# Mutating a nanobody against the thioesterase PaaI

The target was the bacterial acyl-coenzyme A thioesterase PaaI: MDDPNITYAREIVAKDPMASFLGIRLEEVRRAYARLSVEVRPEYLNAHDRAHGMILSSMIDQAAAVAANSMEDDVLLVELKINYLAAAVPGERITAEARPVDIKKSLSLWTVDVRGASGTLVATGHALGYHRIRNKREGKKGGR

The starting binder was a 112-residue nanobody: EVQLVESGGGLVQAGGSLRLSCVASGITKLRYSVAWYRQPPGNERDWVATIYLRFIKSADSVKGRFTVSRDNAKNTLYLQMNSLEPEDTATYYCWDHQEGIWGQGTLVTVSS

Co-folded model of the target and the binder:
């Protein structure tokens, strides 16, 4: 059974042009959950030869977007708050996991942790999702 | 009110082709993420292909054989099915992700 919301999150959101460009790989998506990974490429390094905050921010943004769009609503992220806690090194595969803090009708709040290959918490963040209300006329086929 | 109506299904021999259409009607139009799904007899509904704005994603089982497209002027989603095989036999449904609605389905039967 292909849940169209999980399919959308997996095939559209997780594989969008930015994620594809950055090489971000989807490891798992379930309802209100996503886990992604990426290898720290030379192009992602800051002046200290460590993963730039921009790739960490991209991982958090993408993980939250995939998780939020695995549900019934079409969700746009409207706020991202991030704390950068430890360095990740070139060649390291870092992993982001998004989980819900709270899901309301019009808003949802997500936490995302980014961990290095050793499990060290590299960054953590919160993402606020704005829910666009869908037409909930399930079972209605044909027009009026 | 938005409704989705599929058409173009029928009986075709293996190796043949069909083109399915899904027309949105009512006071709104097809949104930016629209998809085809199929339900083989006695089985669950499976994803076939999605068109999201300008890019397309397809299930591995139909890549190279099926092409999804849309005509915004006609408010229509299409599925061109080539090199059909008996395992493609199913009821085909369109899905509008933003509206969260299904069409009624159109039956495709592929005979040996």
């Amino acid at each position: 059974m292909d849940d169209p919301n999980i399919t959308y999150a997996r095939e559209i959101v997780a594989k969008d042009p930015m994620a594809s460009f950055l090489g971000i790989r989807l490891e798992e998506v379930r309802r209100a959950y996503a886990r992604l990974s990426v290898e720290v490429r030379p192009e992602y390094l800051n002046a200290h030869d460590r993963a730039h905050g921009m790739i960490l921010s991209s991982m958090i943004d993408q993980a939250a977007a995939v998780a939020a769009n695995s549900m019934e609503d079409d969700v746009l992220l409207v706020e991202l708050k991030i704390n950068y806690l430890a360095a990740a090194v070139p060649g390291e595969r870092i992993t982001a996991e998004a989980r819900p803090v709270d899901i309301k009708k019009s808003l949802s709040l997500w936490t995302v942790d980014v961990r290095g290959a050793s499990g060290t918490l590299v960054a953590t963040g919160h993402a606020l999702g704005y829910h666009r209300i869908r037409n909930k006329r399930e079972g209605k086929k044909g027009g009026r | 009110e938005v409704q989705l109506v599929e058409s173009g299904g029928g009986l075709v021999q293996a190796g043949g082709s069909l083109r399915l259409s899904c027309v949105a009607s009512g006071i709104t139009k097809l949104r930016y993420s629209v998809a085809w799904y199929r339900q083989p007899p006695g089985n669950e509904r499976d994803w076939v292909a999605t068109i999201y704005l300008r890019f397309i994603k397809s299930a591995d089982s139909v890549k190279g054989r099926f092409t999804v497209s849309r005509d915004n002027a006609k408010n229509t989603l299409y599925l061109q099915m080539n090199s059909l095989e008996p395992e493609d036999t199913a009821t085909y449904y369109c899905w509008d992700h933003q509206e969260g609605i299904w069409g009624q389905g159109t039956l495709v039967t592929v005979s040996s």

The site comprised the target's N-terminus and first helix, with Pro4, Tyr8 and Ile12, an acidic loop from Glu72 to Asp74, and a basic stretch around Arg134. The nanobody's framework and CDR2 lay along the helix, while CDR1 and CDR3 reached from it to the loops. Numbering is sequential along each chain, rather than by an antibody scheme.

All structures and effects here are a model's predictions, plausible but never verified by measurement. Each candidate was made from, and compared with, the best design so far, called the template.

## p.Gln98Ala

With p.Gln98Ala, the binder was predicted to bind the target less well. Gln98, in CDR3, had only grazed the target's Tyr8, Asp74 and Arg134, yet the alanine variant could not be placed with confidence. Such faint contacts hardly explained the loss, and the starting design remained the template.

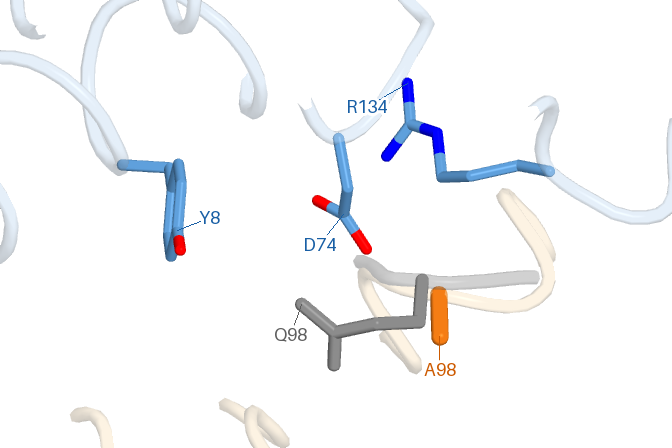
Binder mutation p.Gln98Ala near the target's Tyr8, Asp74 and Arg134, with the old side chain gray, the new one orange and target residues blue. Each close-up shows one of several predicted models, with close polar atoms joined by dashes; only those that persist from model to model count as bonds in the text.

## p.Gln98Asp

According to the structural model, p.Gln98Asp greatly decreased binding. Again no reliable pose emerged. Aspartate would bring a negative charge near the target's Asp74, which might explain a larger loss than with alanine. Both replacements also lacked glutamine's reach and amide group, and Gln98 stayed.

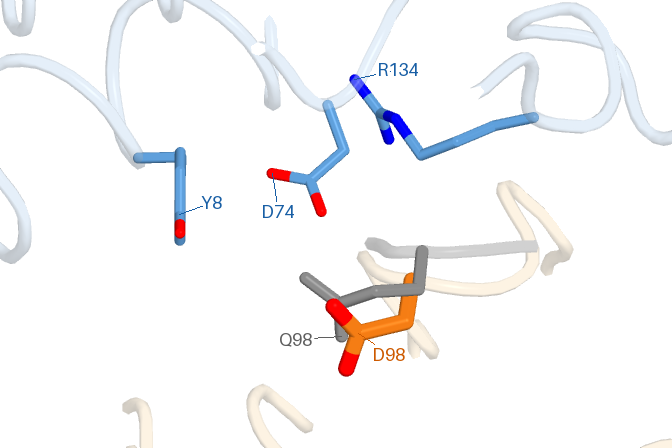
Binder mutation p.Gln98Asp near the target's Tyr8, Asp74 and Arg134.

## p.Ser33Tyr and p.Tyr52His

Edited by p.Ser33Tyr and p.Tyr52His, the binder was expected to bind less strongly. Ser33 in CDR1 had rested against the target's Tyr8, and Tyr52 in CDR2 against both Tyr8 and Ile12. A large ring in place of serine may have crowded the helix, but the pose was uncertain and the two effects could not be separated. Neither mutation was kept.

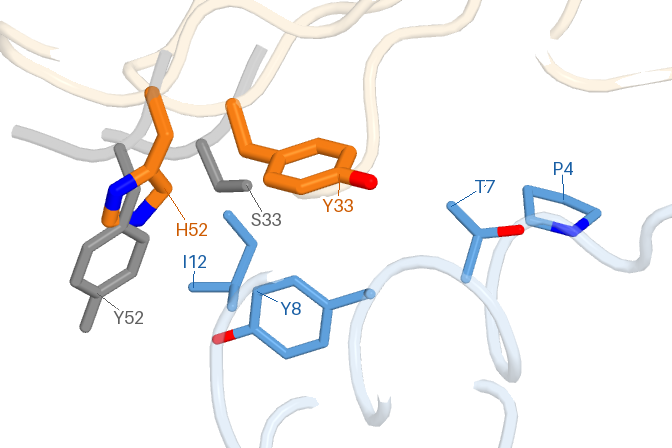
Binder mutations p.Ser33Tyr and p.Tyr52His with the target's Pro4, Thr7, Tyr8 and Ile12.

## p.Tyr52Asn and p.His97Arg

Relative to the template, p.Tyr52Asn with p.His97Arg greatly strengthened the predicted association. In CDR3, His97 had lain against the target's Asn5 and Tyr8 and hydrogen-bonded to Arg134. Arg97 kept the Tyr8 contact but bonded instead to the target's Asn69 and to the backbone at Asn69, Met71, Glu72 and Asp73. A long side chain ending in several hydrogen-bond donors is well suited to the carbonyls of an acidic loop.

Asn52 gave up the tyrosine's packing and made no steady contact, while the binder's framework lost bonds to the target's Asp2 and gained packing against Met1. The arginine looked the likelier source of the gain, though neither mutation was tried alone. Both entered the new template.

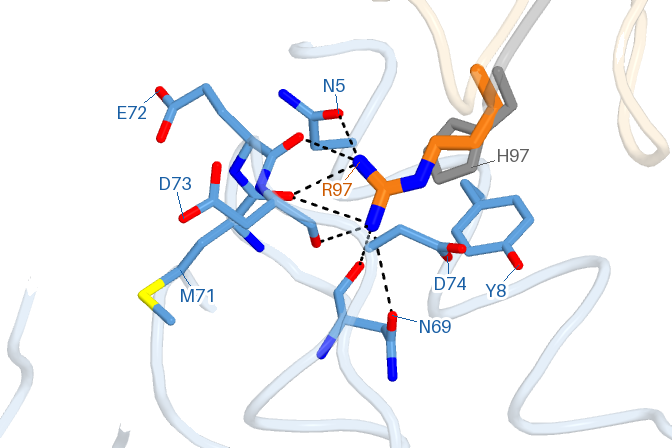
Binder mutation p.His97Arg with the target's Asn5, Tyr8, Asn69 and Met71 to Asp74.

## p.Thr28Ala and p.Gly100Glu

After p.Thr28Ala and p.Gly100Glu, the modelled binder held the target much more loosely than the template did. Position 28 in CDR1 made no steady contact before or after. In CDR3, Gly100 had brushed the target's Arg134, whereas Glu100 lay against the target's Glu72, and the binder's Arg97 lost its bond to that residue's backbone. Repulsion between the glutamates was a plausible cause, although an indirect effect of Ala28 remained possible. The pair was dropped.

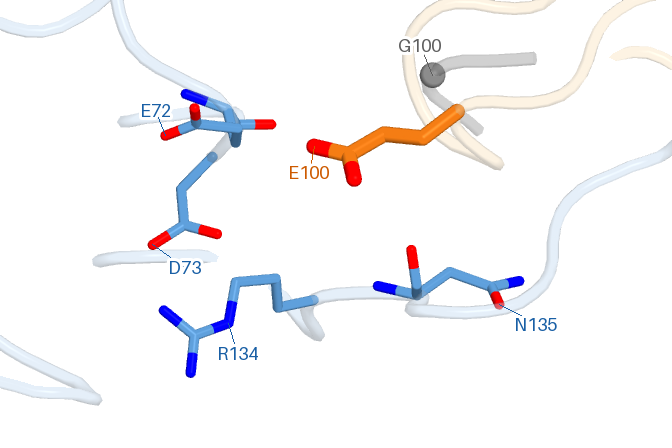
Binder mutation p.Gly100Glu with the target's Glu72, Asp73, Arg134 and Asn135.

## p.Arg97Gln

When p.Arg97Gln was made, predicted binding became far worse. Gln97 still packed against the target's Tyr8, but all the arginine's hydrogen bonds to Asn69 and the following loop disappeared. Glutamine is shorter and neutral, so polarity alone was apparently insufficient here. The template kept Arg97.

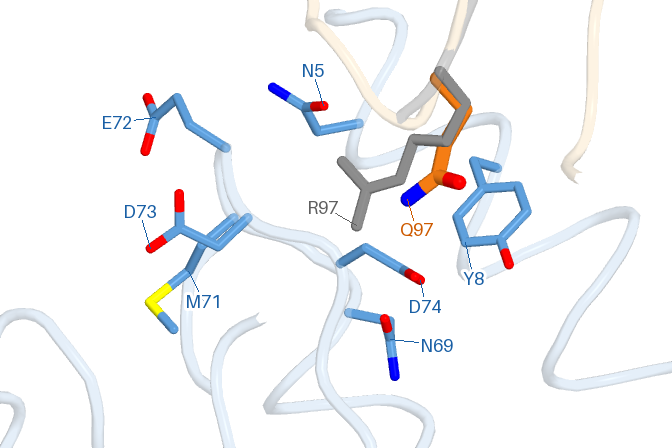
Binder mutation p.Arg97Gln with the target's Asn5, Tyr8, Asn69 and Met71 to Asp74.

## p.Trp95Pro and p.Arg97Lys

In the model, p.Trp95Pro together with p.Arg97Lys sharply decreased binding, and no dependable pose was found. Trp95, at the base of CDR3, had covered the target's Pro4. Proline removes that ring and can distort a strand, while lysine retains arginine's charge but lacks its broad, flat array of donors. Either could have done the damage, and both were discarded.

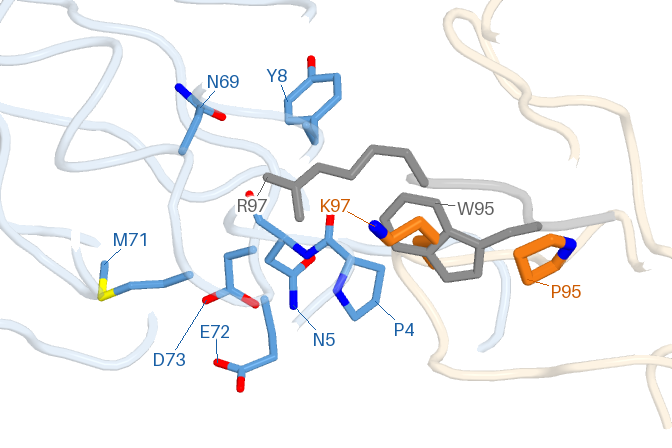
Binder mutations p.Trp95Pro and p.Arg97Lys, laid onto the template's pose, with the target's Pro4, Asn5, Tyr8, Asn69 and Met71 to Asp73.

## p.Trp95Tyr

Carrying p.Trp95Tyr, the binder was predicted to bind much less strongly. Tyrosine packed against the target's Pro4 just as tryptophan had, so the contacts did not account for the drop. Perhaps the larger indole covered the proline more fully or supported CDR3 better. Trp95 was retained.

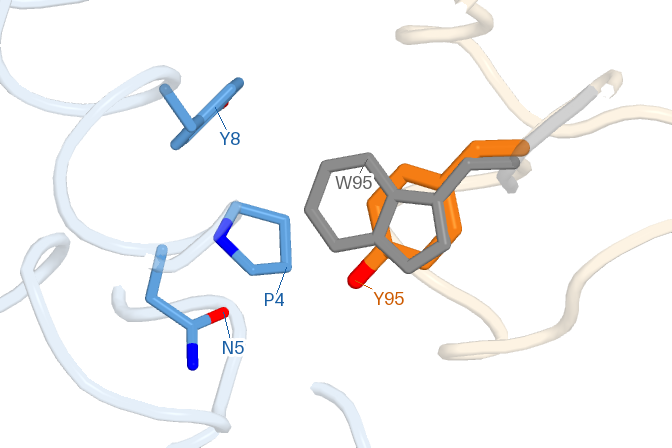
Binder mutation p.Trp95Tyr with the target's Pro4, Asn5 and Tyr8.

## p.Phe55Lys and p.Glu99Arg

Compared with the template, p.Phe55Lys and p.Glu99Arg weakened the computed association. Phe55 in CDR2 had packed against the target's Ile12, Asp16 and Pro17, whereas lysine scarcely reached Pro17. In CDR3, Glu99 had only skimmed the target's Arg134; Arg99 made a backbone hydrogen bond with Asn135 and a salt bridge to Glu138, as did the binder's Arg31 with that same glutamate.

Meanwhile, the binder's Arg97 lost its bond to the target's Glu72 backbone. Exposed salt bridges often contribute little, and these may not have repaid the loss of a nonpolar side chain at 55. The template was unchanged.

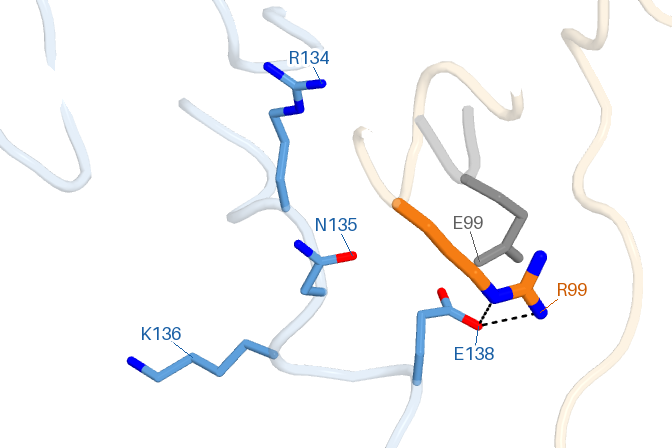
Binder mutation p.Glu99Arg with the target's Arg134, Asn135, Lys136 and Glu138.

## p.Glu99Lys and p.Gly100Ala

After p.Glu99Lys and p.Gly100Ala, the binder's predicted hold was looser than the template's. Lys99 stayed at the fringe of the target's Arg134 and Asn135, and Ala100 packed against Arg134, which glycine had merely brushed. The binder's Arg97 lost its bond to the target's Glu72 backbone, and its Gln98 no longer packed against Asp74. A positive charge beside the basic stretch, or a shift in CDR3, could have been responsible. Neither mutation went forward.

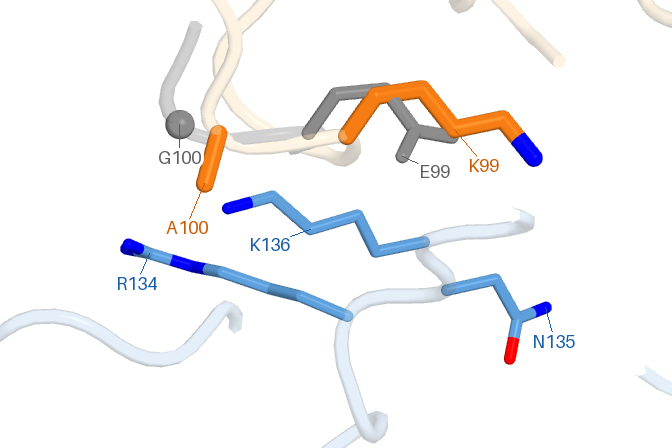
Binder mutations p.Glu99Lys and p.Gly100Ala with the target's Arg134, Asn135 and Lys136.

## p.Arg97Ala

With p.Arg97Ala, the binder was expected to bind far worse, and the model could not settle on a pose. A methyl group cannot span the distance from the target's Tyr8 to the loop backbone, nor donate hydrogen bonds there. This supported a role for the arginine as an anchor, and it stayed.

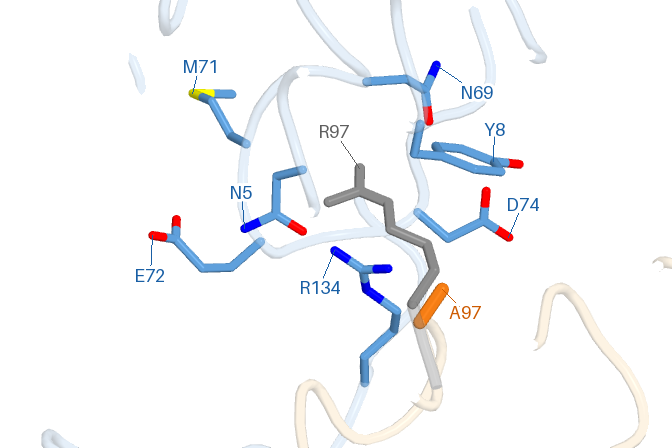
Binder mutation p.Arg97Ala with the target's Asn5, Tyr8, Asn69, Met71, Glu72, Asp74 and Arg134.

## p.Arg97Val

According to the model, p.Arg97Val greatly decreased binding. The pose was again unreliable. Valine offers more nonpolar surface than alanine, but it is still short and has nothing for the target's loop carbonyls, so modest hydrophobic bulk seemed no substitute for arginine. The template stood.

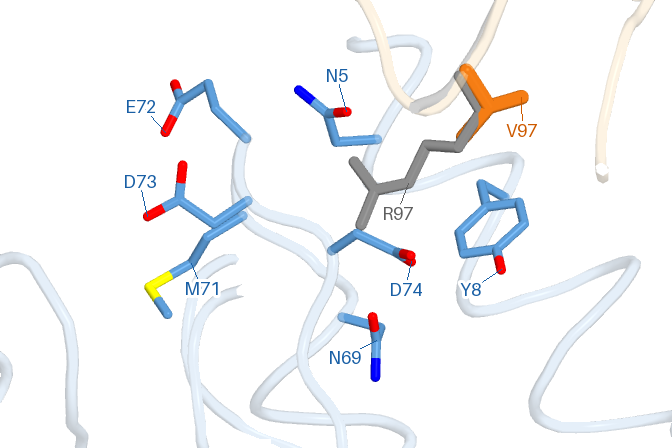
Binder mutation p.Arg97Val, laid onto the template's pose, with the target's Asn5, Tyr8, Asn69 and Met71 to Asp74.

## p.Gly100Gln

Edited by p.Gly100Gln, the binder was predicted to bind more strongly. Where glycine had hardly met the target, glutamine hydrogen-bonded to Asn5 and the Glu72 backbone and packed against Glu72 and Arg134. The binder's Arg97 gave up its own bond to that backbone, so Gln100 in effect took it over.

Glutamine is about the size of the glutamate tried earlier, but it is neutral and can donate hydrogen bonds, which probably suited the acidic loop better. This candidate became the template.

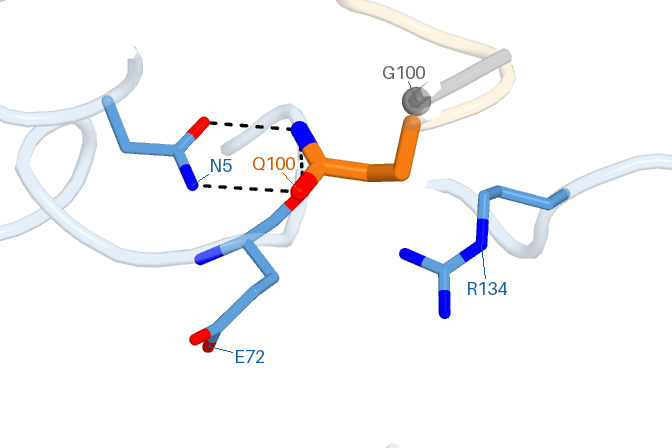
Binder mutation p.Gly100Gln with the target's Asn5, Glu72 and Arg134.

## p.Phe55Ile

Relative to the template, p.Phe55Ile strengthened the modelled association. Isoleucine kept the phenylalanine's packing against the target's Pro17 but lost that against Ile12 and Asp16, so the contacts offered no clear reason for the gain. A compact side chain that, unlike lysine, stayed nonpolar may have fitted this edge of the site more easily. Ile55 joined the template.

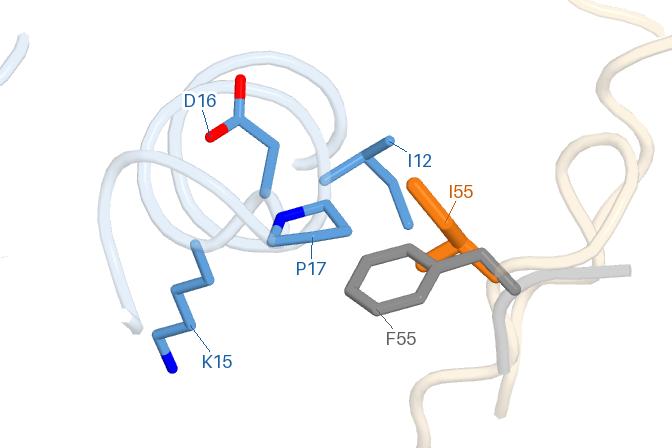
Binder mutation p.Phe55Ile with the target's Ile12, Lys15, Asp16 and Pro17.

## p.Tyr32Asp and p.Arg97Ser

After p.Tyr32Asp and p.Arg97Ser, the predicted hold on the target was far looser, with no trustworthy pose. In this template, Tyr32 of CDR1 hydrogen-bonded to the target's Asp74. Arg97 formed a salt bridge with the same aspartate, packed against Tyr8, and bonded to Asn5 and the backbone of Met71 and Asp73.

Serine is too short to do that work, and Asp32 would bring a like charge toward the target's Asp74. Losing the arginine had been costly by itself, so the share due to Asp32 was unknown. Both were rejected.

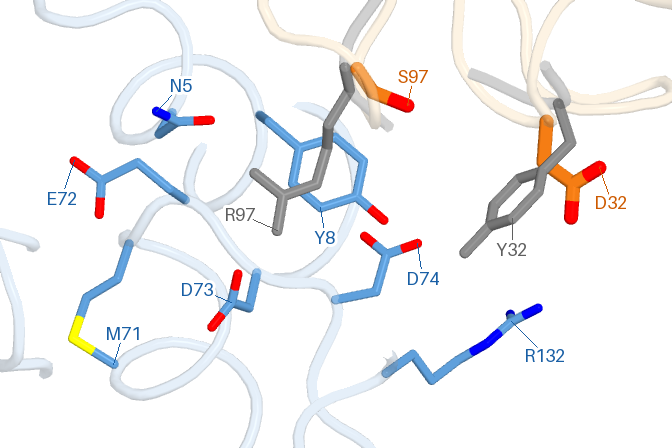
Binder mutations p.Tyr32Asp and p.Arg97Ser, laid onto the template's pose, with the target's Asn5, Tyr8, Met71 to Asp74 and Arg132.

## p.Glu99Gln

When p.Glu99Gln was made, the binder was predicted to bind about equally well. Glu99 had only grazed the target's Asn135 and Arg137, and glutamine made no steady contact. The negative charge apparently mattered little at this peripheral position, and the template kept Glu99.

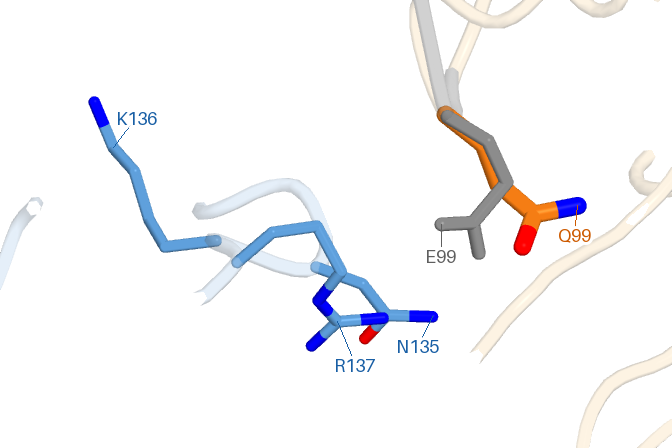
Binder mutation p.Glu99Gln with the target's Asn135, Lys136 and Arg137.

## p.Tyr32Leu and p.Thr50Ser

By the model's estimate, p.Tyr32Leu with p.Thr50Ser greatly decreased binding, leaving the pose uncertain. Leucine has no hydroxyl for the bond Tyr32 made to the target's Asp74. In CDR2, serine lacks the methyl group that probably helped Thr50 pack against the target's Ile12. Either loss could have mattered, and neither mutation was adopted.

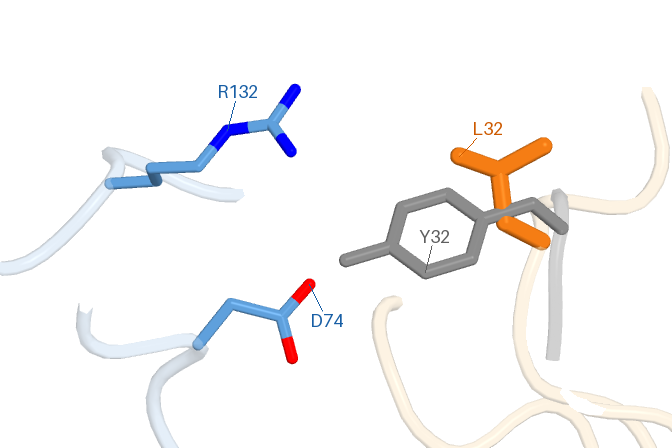
Binder mutation p.Tyr32Leu, laid onto the template's pose, with the target's Asp74 and Arg132.

## What the predictions favored against PaaI

The best design carried p.Tyr52Asn, p.Phe55Ile, p.His97Arg and p.Gly100Gln. It was predicted to bind far better than the starting nanobody, with a confidently modelled interface.

Its sequence was: EVQLVESGGGLVQAGGSLRLSCVASGITKLRYSVAWYRQPPGNERDWVATINLRIIKSADSVKGRFTVSRDNAKNTLYLQMNSLEPEDTATYYCWDRQEQIWGQGTLVTVSS

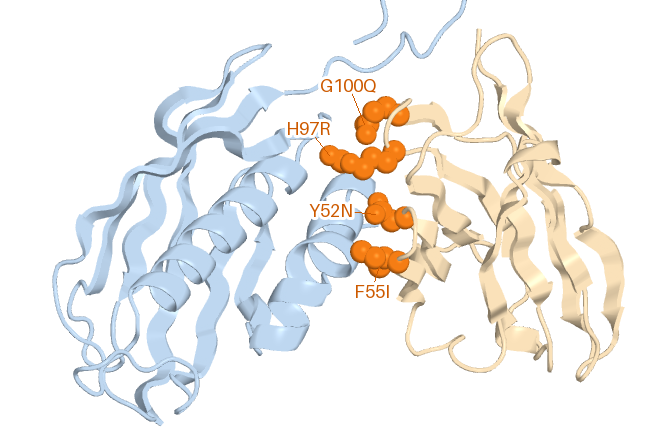
The final complex, with the target pale blue, the binder pale orange and side chains that differ from the start as orange spheres.

Above all, the predictions favored hydrogen-bond donors linking the target's first helix to its acidic loop. That meant arginine at binder position 97, where every replacement came with a large loss, and a neutral glutamine at 100. The binder's Gln98 and Tyr32 both bonded to the target's Asp74 and seemed worth preserving, though Tyr32 was never changed alone.

Along the helix, the model favored tryptophan at binder position 95 over the target's Pro4, and isoleucine at 55 against Pro17. The binder's Thr50 and Asn52 ended up against the target's Ile12, but their separate contributions were unresolved. Binder position 99 tolerated glutamate or glutamine.

The predictions argued against shortening the binder's side chains at 95, 97 or 98, and against acidic residues facing the target's acidic loop, most clearly at 98 and more tentatively at 32 and 100. Lysine at 55 and positive charges at 99 appeared only in paired mutations with weaker predicted binding, even when new salt bridges formed.